Interviewer: The target is a tetratricopeptide TPR_2 repeat protein from Chthoniobacter flavus: MRLAPEASLGWLILGIVQYDRTRYDNALASLAQAAVLDPRNAMVHQYLGVTIGQKGWYSGAEDEMRKAIELDPSYAQAHFNLAVFYLQRNPPAVELARRHYERALELGAAPDPDVEKSLTPPKQ

The starting nanobody, numbered sequentially, is: QVQLQESGGGLVQAGGSLRLSCAASERVLGLLNVGWFRQGPGKEREFAAAIRKPFGSTYYADSVKGRFTISRDNDKNTVYLQMNSLKPDDTAVYYCAAGHPFGPFTAGDESQYNYWGQGTQVTVSS

Predicted starting complex, target first:
Amino acid sequence: MRLAPEASLGWLILGIVQYDRTRYDNALASLAQAAVLDPRNAMVHQYLGVTIGQKGWYSGAEDEMRKAIELDPSYAQAHFNLAVFYLQRNPPAVELARRHYERALELGAAPDPDVEKSLTPPKQ
Amino acid sequence: QVQLQESGGGLVQAGGSLRLSCAASERVLGLLNVGWFRQGPGKEREFAAAIRKPFGSTYYADSVKGRFTISRDNDKNTVYLQMNSLKPDDTAVYYCAAGHPFGPFTAGDESQYNYWGQGTQVTVSS
Repeated sequence: MRLAPEASLGWLILGIVQYDRTRYDNALASLAQAAVLDPRNAMVHQYLGVTIGQKGWYSGAEDEMRKAIELDPSYAQAHFNLAVFYLQRNPPAVELARRHYERALELGAAPDPDVEKSLTPPKQ
Repeated sequence: QVQLQESGGGLVQAGGSLRLSCAASERVLGLLNVGWFRQGPGKEREFAAAIRKPFGSTYYADSVKGRFTISRDNDKNTVYLQMNSLKPDDTAVYYCAAGHPFGPFTAGDESQYNYWGQGTQVTVSS
């Protein structure tokens, strides 16, 4: 059963529980299986992104957040988390982060003082 | 499941210093937001300090600013609370707490912390 959205939901729930318990390698495996079974589930990609980010692979985390947004352009949490990943770059991708942070706020995300500080450059 | 354990509490004279440590059963403290909360005799638990994973930023309650310093040592999988210039009002049980780092962060919001230690007693005598 390769394309089975109901079975994909089971893997997604397991992956979320494993993420919540800081079992990130297990969470990656479960979320990867969820993505195989239902590759157009935005929530699967959002959780893949934060889990990959916890493993330190920030480029891959950004890629997964962009996939989540492509699948659901109104996914506030994915916009917020992508903004944070852009700010973790060296150097930070400030204008990309601003775009997604402002979108997250429009979609109902709570304001975040660290993000706002990072988006406000020092005065001249 | 992640278990947090505080250590370093004890009895100290006013003006003294203590360093609290928070260790986890798994090597994950460097991947989480970590906070210290405290509960004095007859009081509600209150925020003391936090360190946030994605920015490395630190947060302090006004009552401890300039006296307490939170820091993280990822090599030792440990978070520290250095407490200087201690006052009798600092007497409390101190709790280490940890939460997942993504999403908006409010350092003093206990609901954003998923794991809590058992606490360590700090007593500051005059």

Designer: All the structures and binding outcomes here come from a model, and none is a measurement.

Interviewer: The first step is L32F/K53F/F102Y. Binder L32 rests on target T22, K53 grazes target Y58, and F102 packs against target V50, Q54 and F85. What happens?

Designer: Predicted binding is much weaker, with no reliable pose to show which mutation matters. The starting design remains the template, the best so far, on which each step builds.

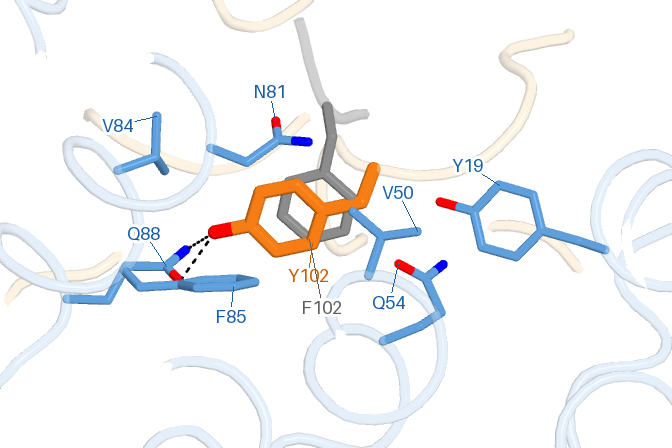
F102Y near target V50, Q54 and F85, with the old side chain gray, the new one orange and target residues blue. Throughout, dashed lines are the polar contacts of just the one model drawn; the text follows the consensus of the predictions, so the two can differ.

Interviewer: What about R52Y? This CDR2 arginine forms salt bridges with target D112 and D114.

Designer: It underperforms badly in silico, and the model cannot place the binder with confidence. Tyrosine has no positive charge to offer the aspartates, which is probably the cost.

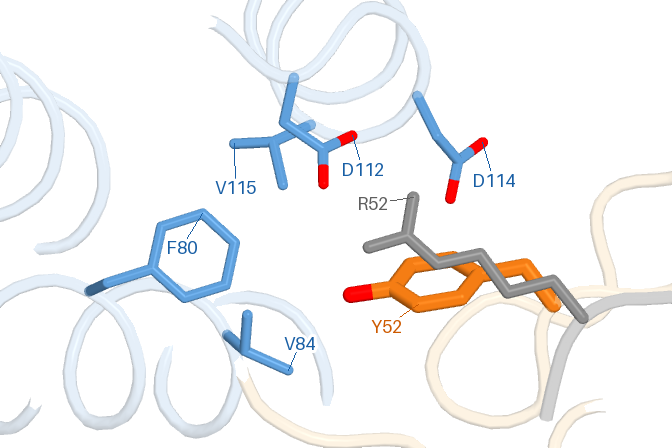
R52Y beside target D112 and D114.

Interviewer: Nearby, binder S57 hydrogen-bonds to target D114. How does S57R fare?

Designer: Predicted binding is weaker. The arginine packs on D114 and forms a salt bridge with it, but also approaches target K117. Repulsion between those positive charges may outweigh the gain.

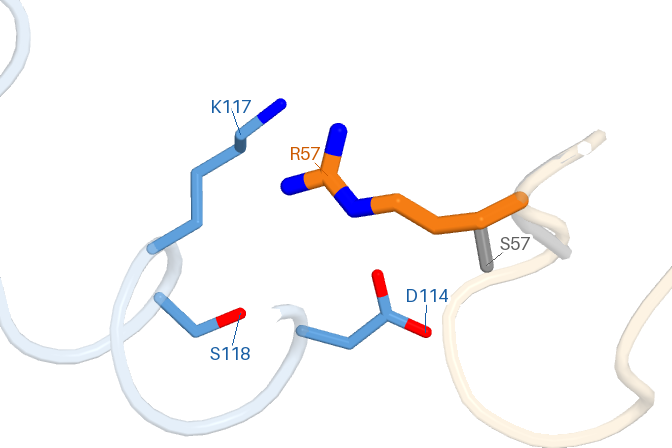
S57R with target D114, K117 and S118.

Interviewer: Next is F55K/H100V/F102G. Binder F55 lies against target V84, L87, D114 and V115. H100 packs on target Y19 and D20, bonding to the D20 backbone, while F102 covers target V50, Q54 and F85.

Designer: This variant falls far behind in silico and has no dependable pose. Stripping aromatic rings from largely nonpolar patches is a plausible cause, though the mutations' effects cannot be separated.

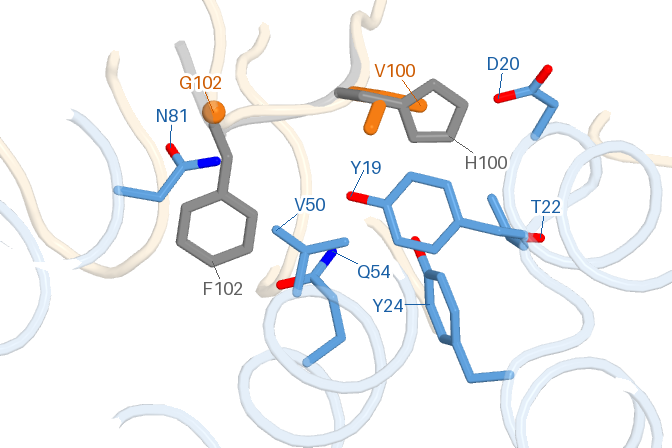
H100V/F102G overlaid on the template's pose, near target Y19, D20, V50 and Q54.

Interviewer: And S57Y, again replacing the serine that bonds to target D114?

Designer: It underperforms in silico. The tyrosine packs on target D114 and K117 and hydrogen-bonds to S118, and binder Y59 now leans on D114. However, the serine's bond is gone. With arginine also losing, this position seems to prefer a small hydrogen-bonding side chain.

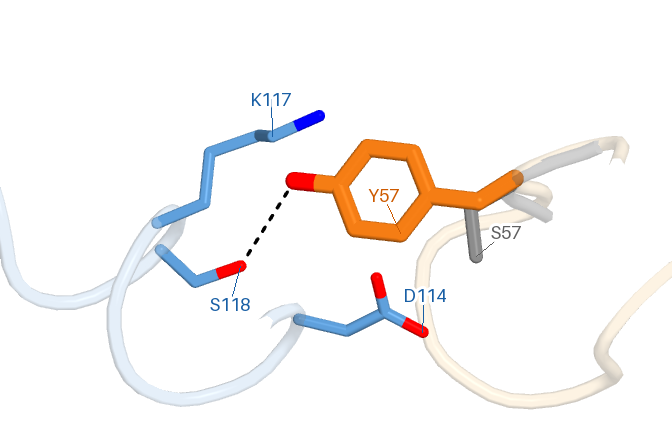
S57Y with target D114, K117 and S118.

Interviewer: Consider V28I/G103Q/P104L. Binder V28 touches target T22, the G103 backbone bonds to target N81, and P104 sits on target F80 and A110.

Designer: Predicted binding weakens. I28 and Q103 only skim the target, and L104 packs on target F80 and A109. Binder H100 gains bonds to target Y19 and Y24, but the N81 bond disappears, as does the bond from the binder's F105 backbone to target D112. Replacing glycine and proline together may reshape CDR3.

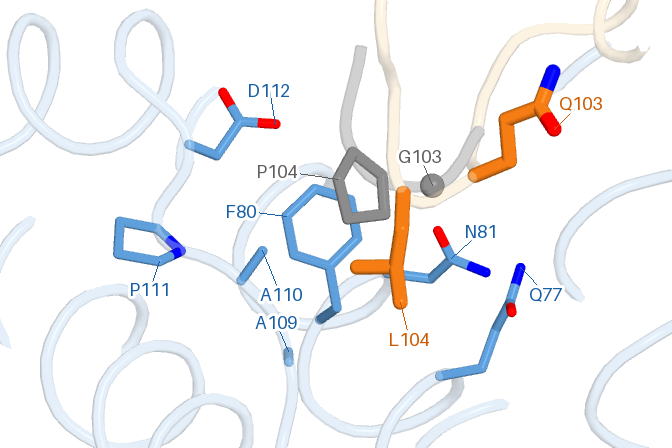
P104L/G103Q near target F80, N81, A109 and D112.

Interviewer: How about E26P/L32V/F105S? Binder E26 hydrogen-bonds to target T22 and pairs with R23, L32 touches T22, and F105 has that backbone bond to target D112.

Designer: The result is far weaker predicted binding, without a trustworthy pose. Proline cannot keep the salt bridge to R23, but either of the other mutations could matter as much.

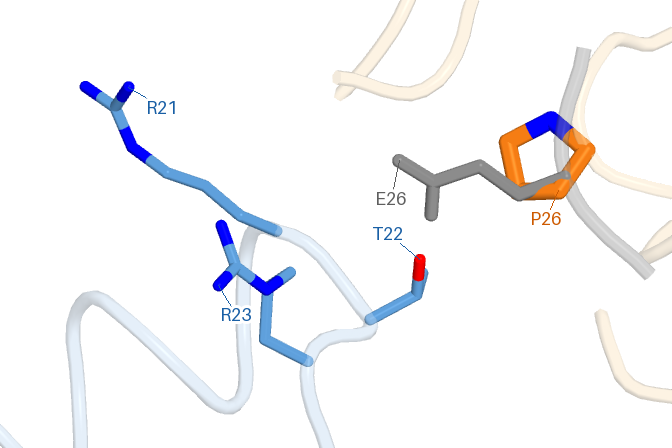
E26P beside target R21, T22 and R23.

Interviewer: In CDR1, L31 packs on target Y24 and bonds through its backbone to target Q54. What does L31F do?

Designer: It underperforms the template in silico. The backbone bond survives and binder F102 picks up target V84, but the Y24 packing is lost. A rigid ring may fit there less easily than a flexible chain.

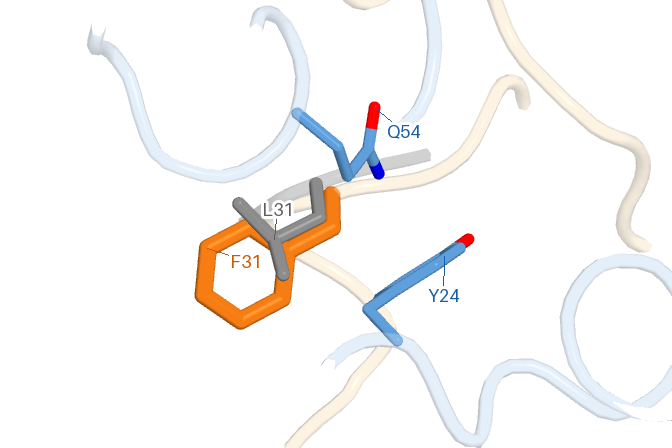
L31F with target Y24 and Q54.

Interviewer: Now V28I/R52L/Y115W. Binder V28 and Y115 both touch target T22, Y115 also bonds to the backbone of target D20, and R52 pairs with target D112 and D114.

Designer: Predicted binding is much weaker, and no convincing pose emerges. Losing the arginine's charge could be enough, judging from R52Y, so this says little about the other mutations.

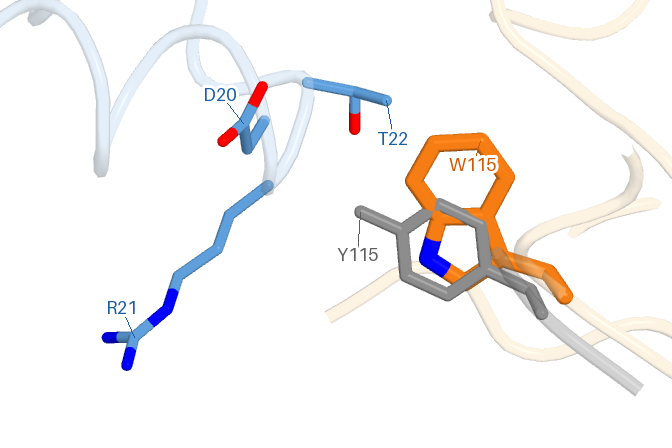
Y115W near target D20, R21 and T22.

Interviewer: What about L32F alone, where the leucine rests on target T22?

Designer: It underperforms by a wide margin in silico. The phenylalanine still packs on T22, so the contacts don't explain the drop. This mutation could by itself account for the first step's result.

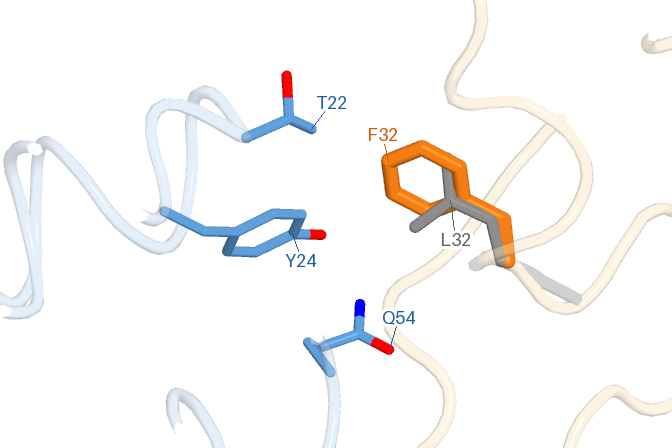
L32F with target T22, Y24 and Q54.

Interviewer: Take L31I/P54Y/H100Y. Binder L31 meets target Y24 and Q54, P54 sits on target V84, and H100 lies against target Y19 and D20.

Designer: Predicted binding is far weaker. Y54 bonds to target Q54 and packs on V84 and Q88, but I31 hardly reaches the target, Y100 makes no lasting contact, and binder V2 leaves target T22. Those losses probably outweigh what Y54 adds.

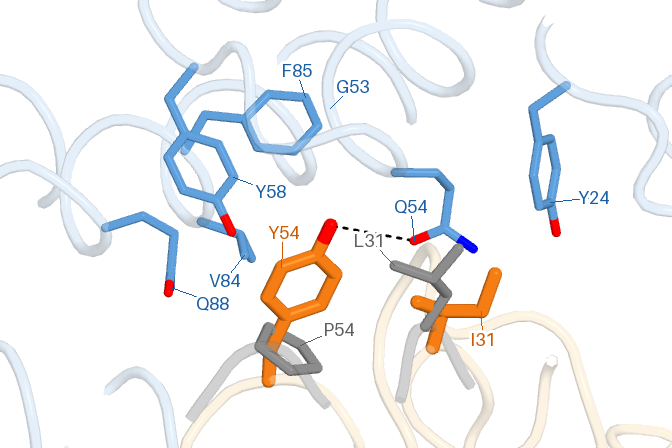
P54Y/L31I near target Y24, Q54, V84 and Q88.

Interviewer: And V28T/R52K/H100K? These replace the residues facing target T22, the D112 and D114 pair, and Y19 and D20, respectively.

Designer: The variant underperforms severely in silico, with its pose uncertain. Lysine keeps the charge at binder position 52, so either arginine's forked, hydrogen-bonding tip matters or the trouble lies with the other mutations.

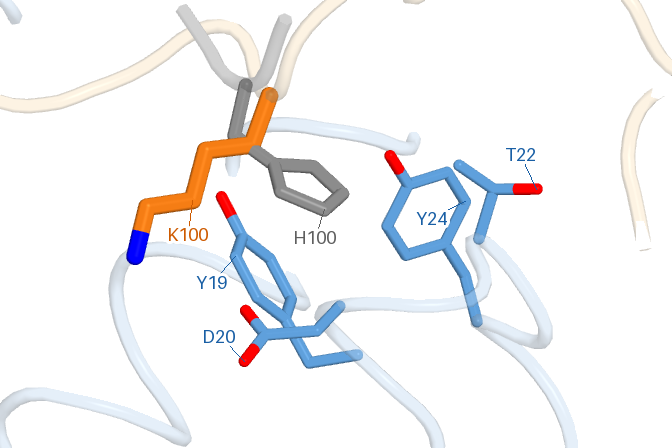
H100K near target Y19, D20, T22 and Y24.

Interviewer: Next comes V28T/L31K/G108D. Binder V28 packs on target T22, L31 meets target Y24 and Q54, and G108 has no regular contact.

Designer: Predicted binding is stronger, and this becomes the template. T28 hydrogen-bonds to target T22 and packs on T22 and Y24. K31 keeps the leucine's contacts and adds a bond to the backbone of target Q54, while D108 makes no steady contact. Adding polar groups without giving up packing probably helps, though no mutation can be credited individually.

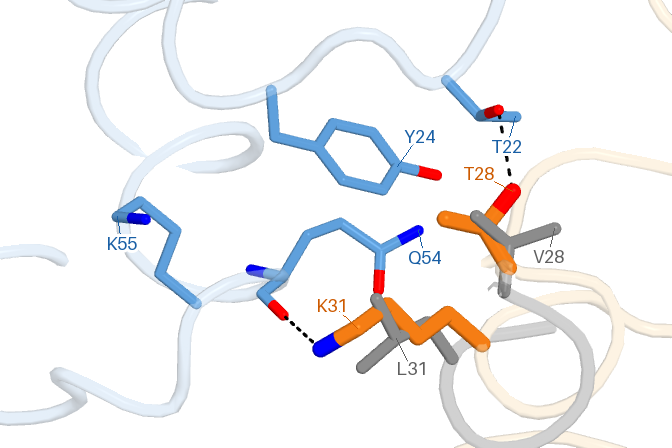
L31K/V28T with target T22, Y24 and Q54.

Interviewer: On that template, what does L32Y/F55L/H100V do? Binder L32 touches target T22, F55 covers target V84, D114 and V115, and H100 packs on target Y19 and D20.

Designer: It underperforms heavily in silico, and the model finds no pose it trusts. A ring at binder position 32 is a suspect, given L32F, but the other mutations may contribute.

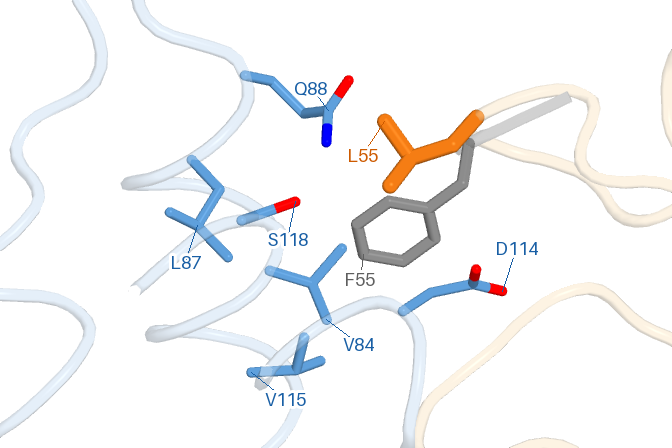
F55L overlaid on the template's pose, near target V84, L87, D114 and V115.

Interviewer: What about H100D alone, replacing the histidine against target Y19 and D20?

Designer: It outperforms the template in silico and is carried forward. The aspartate hydrogen-bonds to Y19 and packs against it. Binder F102 gains target Y19 and N81, although P54 loosens from target V84 and Q88. A short hydrogen-bond acceptor seems to suit the target tyrosine. Valine, tyrosine and lysine appeared here only alongside other mutations, so they are harder to judge.

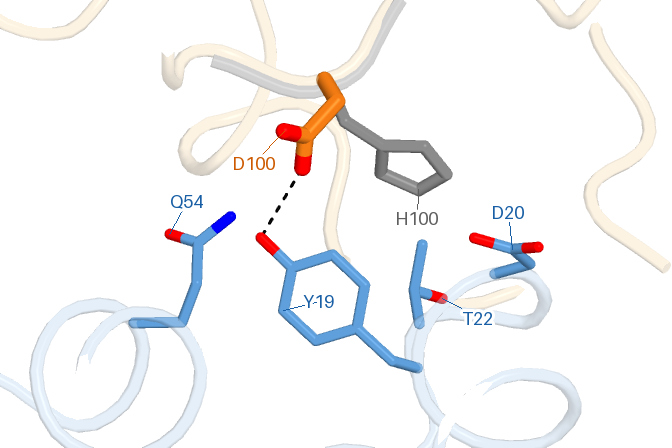
H100D with target Y19, D20, T22 and Q54.

Interviewer: Then there is P54F/G103L/T106R. Binder P54 now just brushes target V84 and Q88, the G103 backbone bonds to target N81, and T106 has no regular contact.

Designer: Stronger predicted binding makes this the new template. F54 packs on target Y58, V84 and Q88, and binder T28 gains packing on target Y24. L103 touches only lightly, without the N81 bond, and R106 has no steady partner. Binder P101 loses target Q54, and F102 loses target Y19. The new ring's packing is the likeliest benefit, but it is not tested alone.

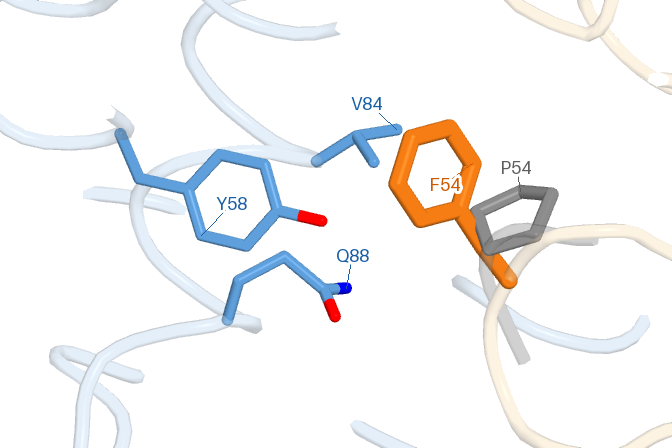
P54F with target Y58, V84 and Q88.

Interviewer: How does R52E/Y59I/F102V fare? Binder R52 pairs with target D112 and D114, Y59 bonds to D114, and F102 packs on target V50, G53, Q54, N81 and F85.

Designer: Predicted binding is much weaker, and the binder adopts a different pose. E52 and I59 make no stable contact, and V102 merely grazes target S118. The aspartates probably repel glutamate, while valine cannot cover the surface the ring did.

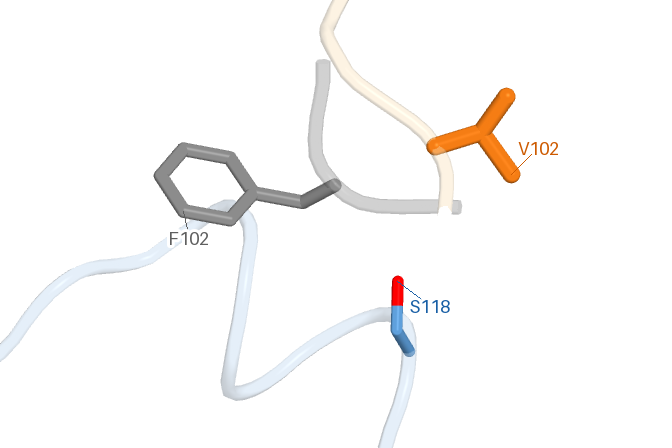
F102V near target S118, with the template laid onto the variant's pose.

Interviewer: And L32P, at the leucine touching target T22?

Designer: It underperforms sharply in silico. Proline loses that contact, and binder T28 lets go of target T22 and Y24, although L29 reaches T22 and P101 regains target Q54. Since both proline and phenylalanine are so costly, the leucine may help hold CDR1 in shape.

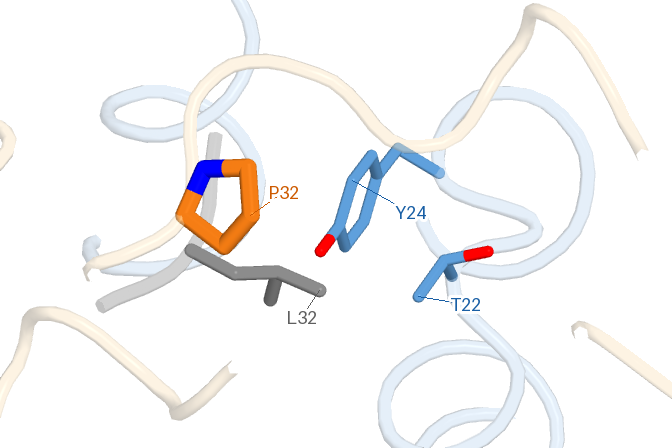
L32P with target T22 and Y24.

Interviewer: Which design is best overall?

Designer: The one carrying V28T/L31K/P54F/H100D/G103L/T106R/G108D. Its predicted binding is far stronger than the starting design's, and its modelled interface is confident. The sequence is: QVQLQESGGGLVQAGGSLRLSCAASERTLGKLNVGWFRQGPGKEREFAAAIRKFFGSTYYADSVKGRFTISRDNDKNTVYLQMNSLKPDDTAVYYCAAGDPFLPFRADDESQYNYWGQGTQVTVSS

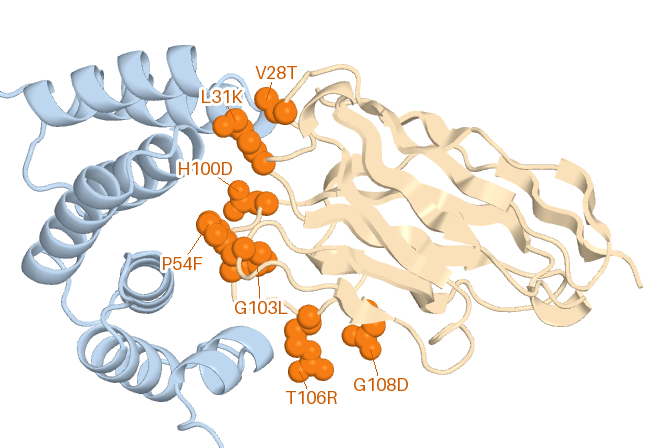
The final complex, with the target pale blue, the binder pale orange and side chains that differ from the start as orange spheres.

Interviewer: So what does this target want from a binder?

Designer: At target D112 and D114, the predictions favor the binder's positively charged R52, supported by hydrogen bonds from a small S57, from Y59 and from the F105 backbone. Across the helical surface around target V50, V84, F85 and L87, they favor aromatic rings at binder positions 54, 55 and 102, though that evidence comes from combined mutations.

Around target Y19 to Y24, they favor polar groups with close packing: D100 on Y19, T28 on T22 and K31 along Y24, with E26 pairing with R23 and L32 left intact.

They argue against removing the charge at binder position 52, placing long or bulky residues at 57, putting phenylalanine at 31, or putting a ring or proline at 32.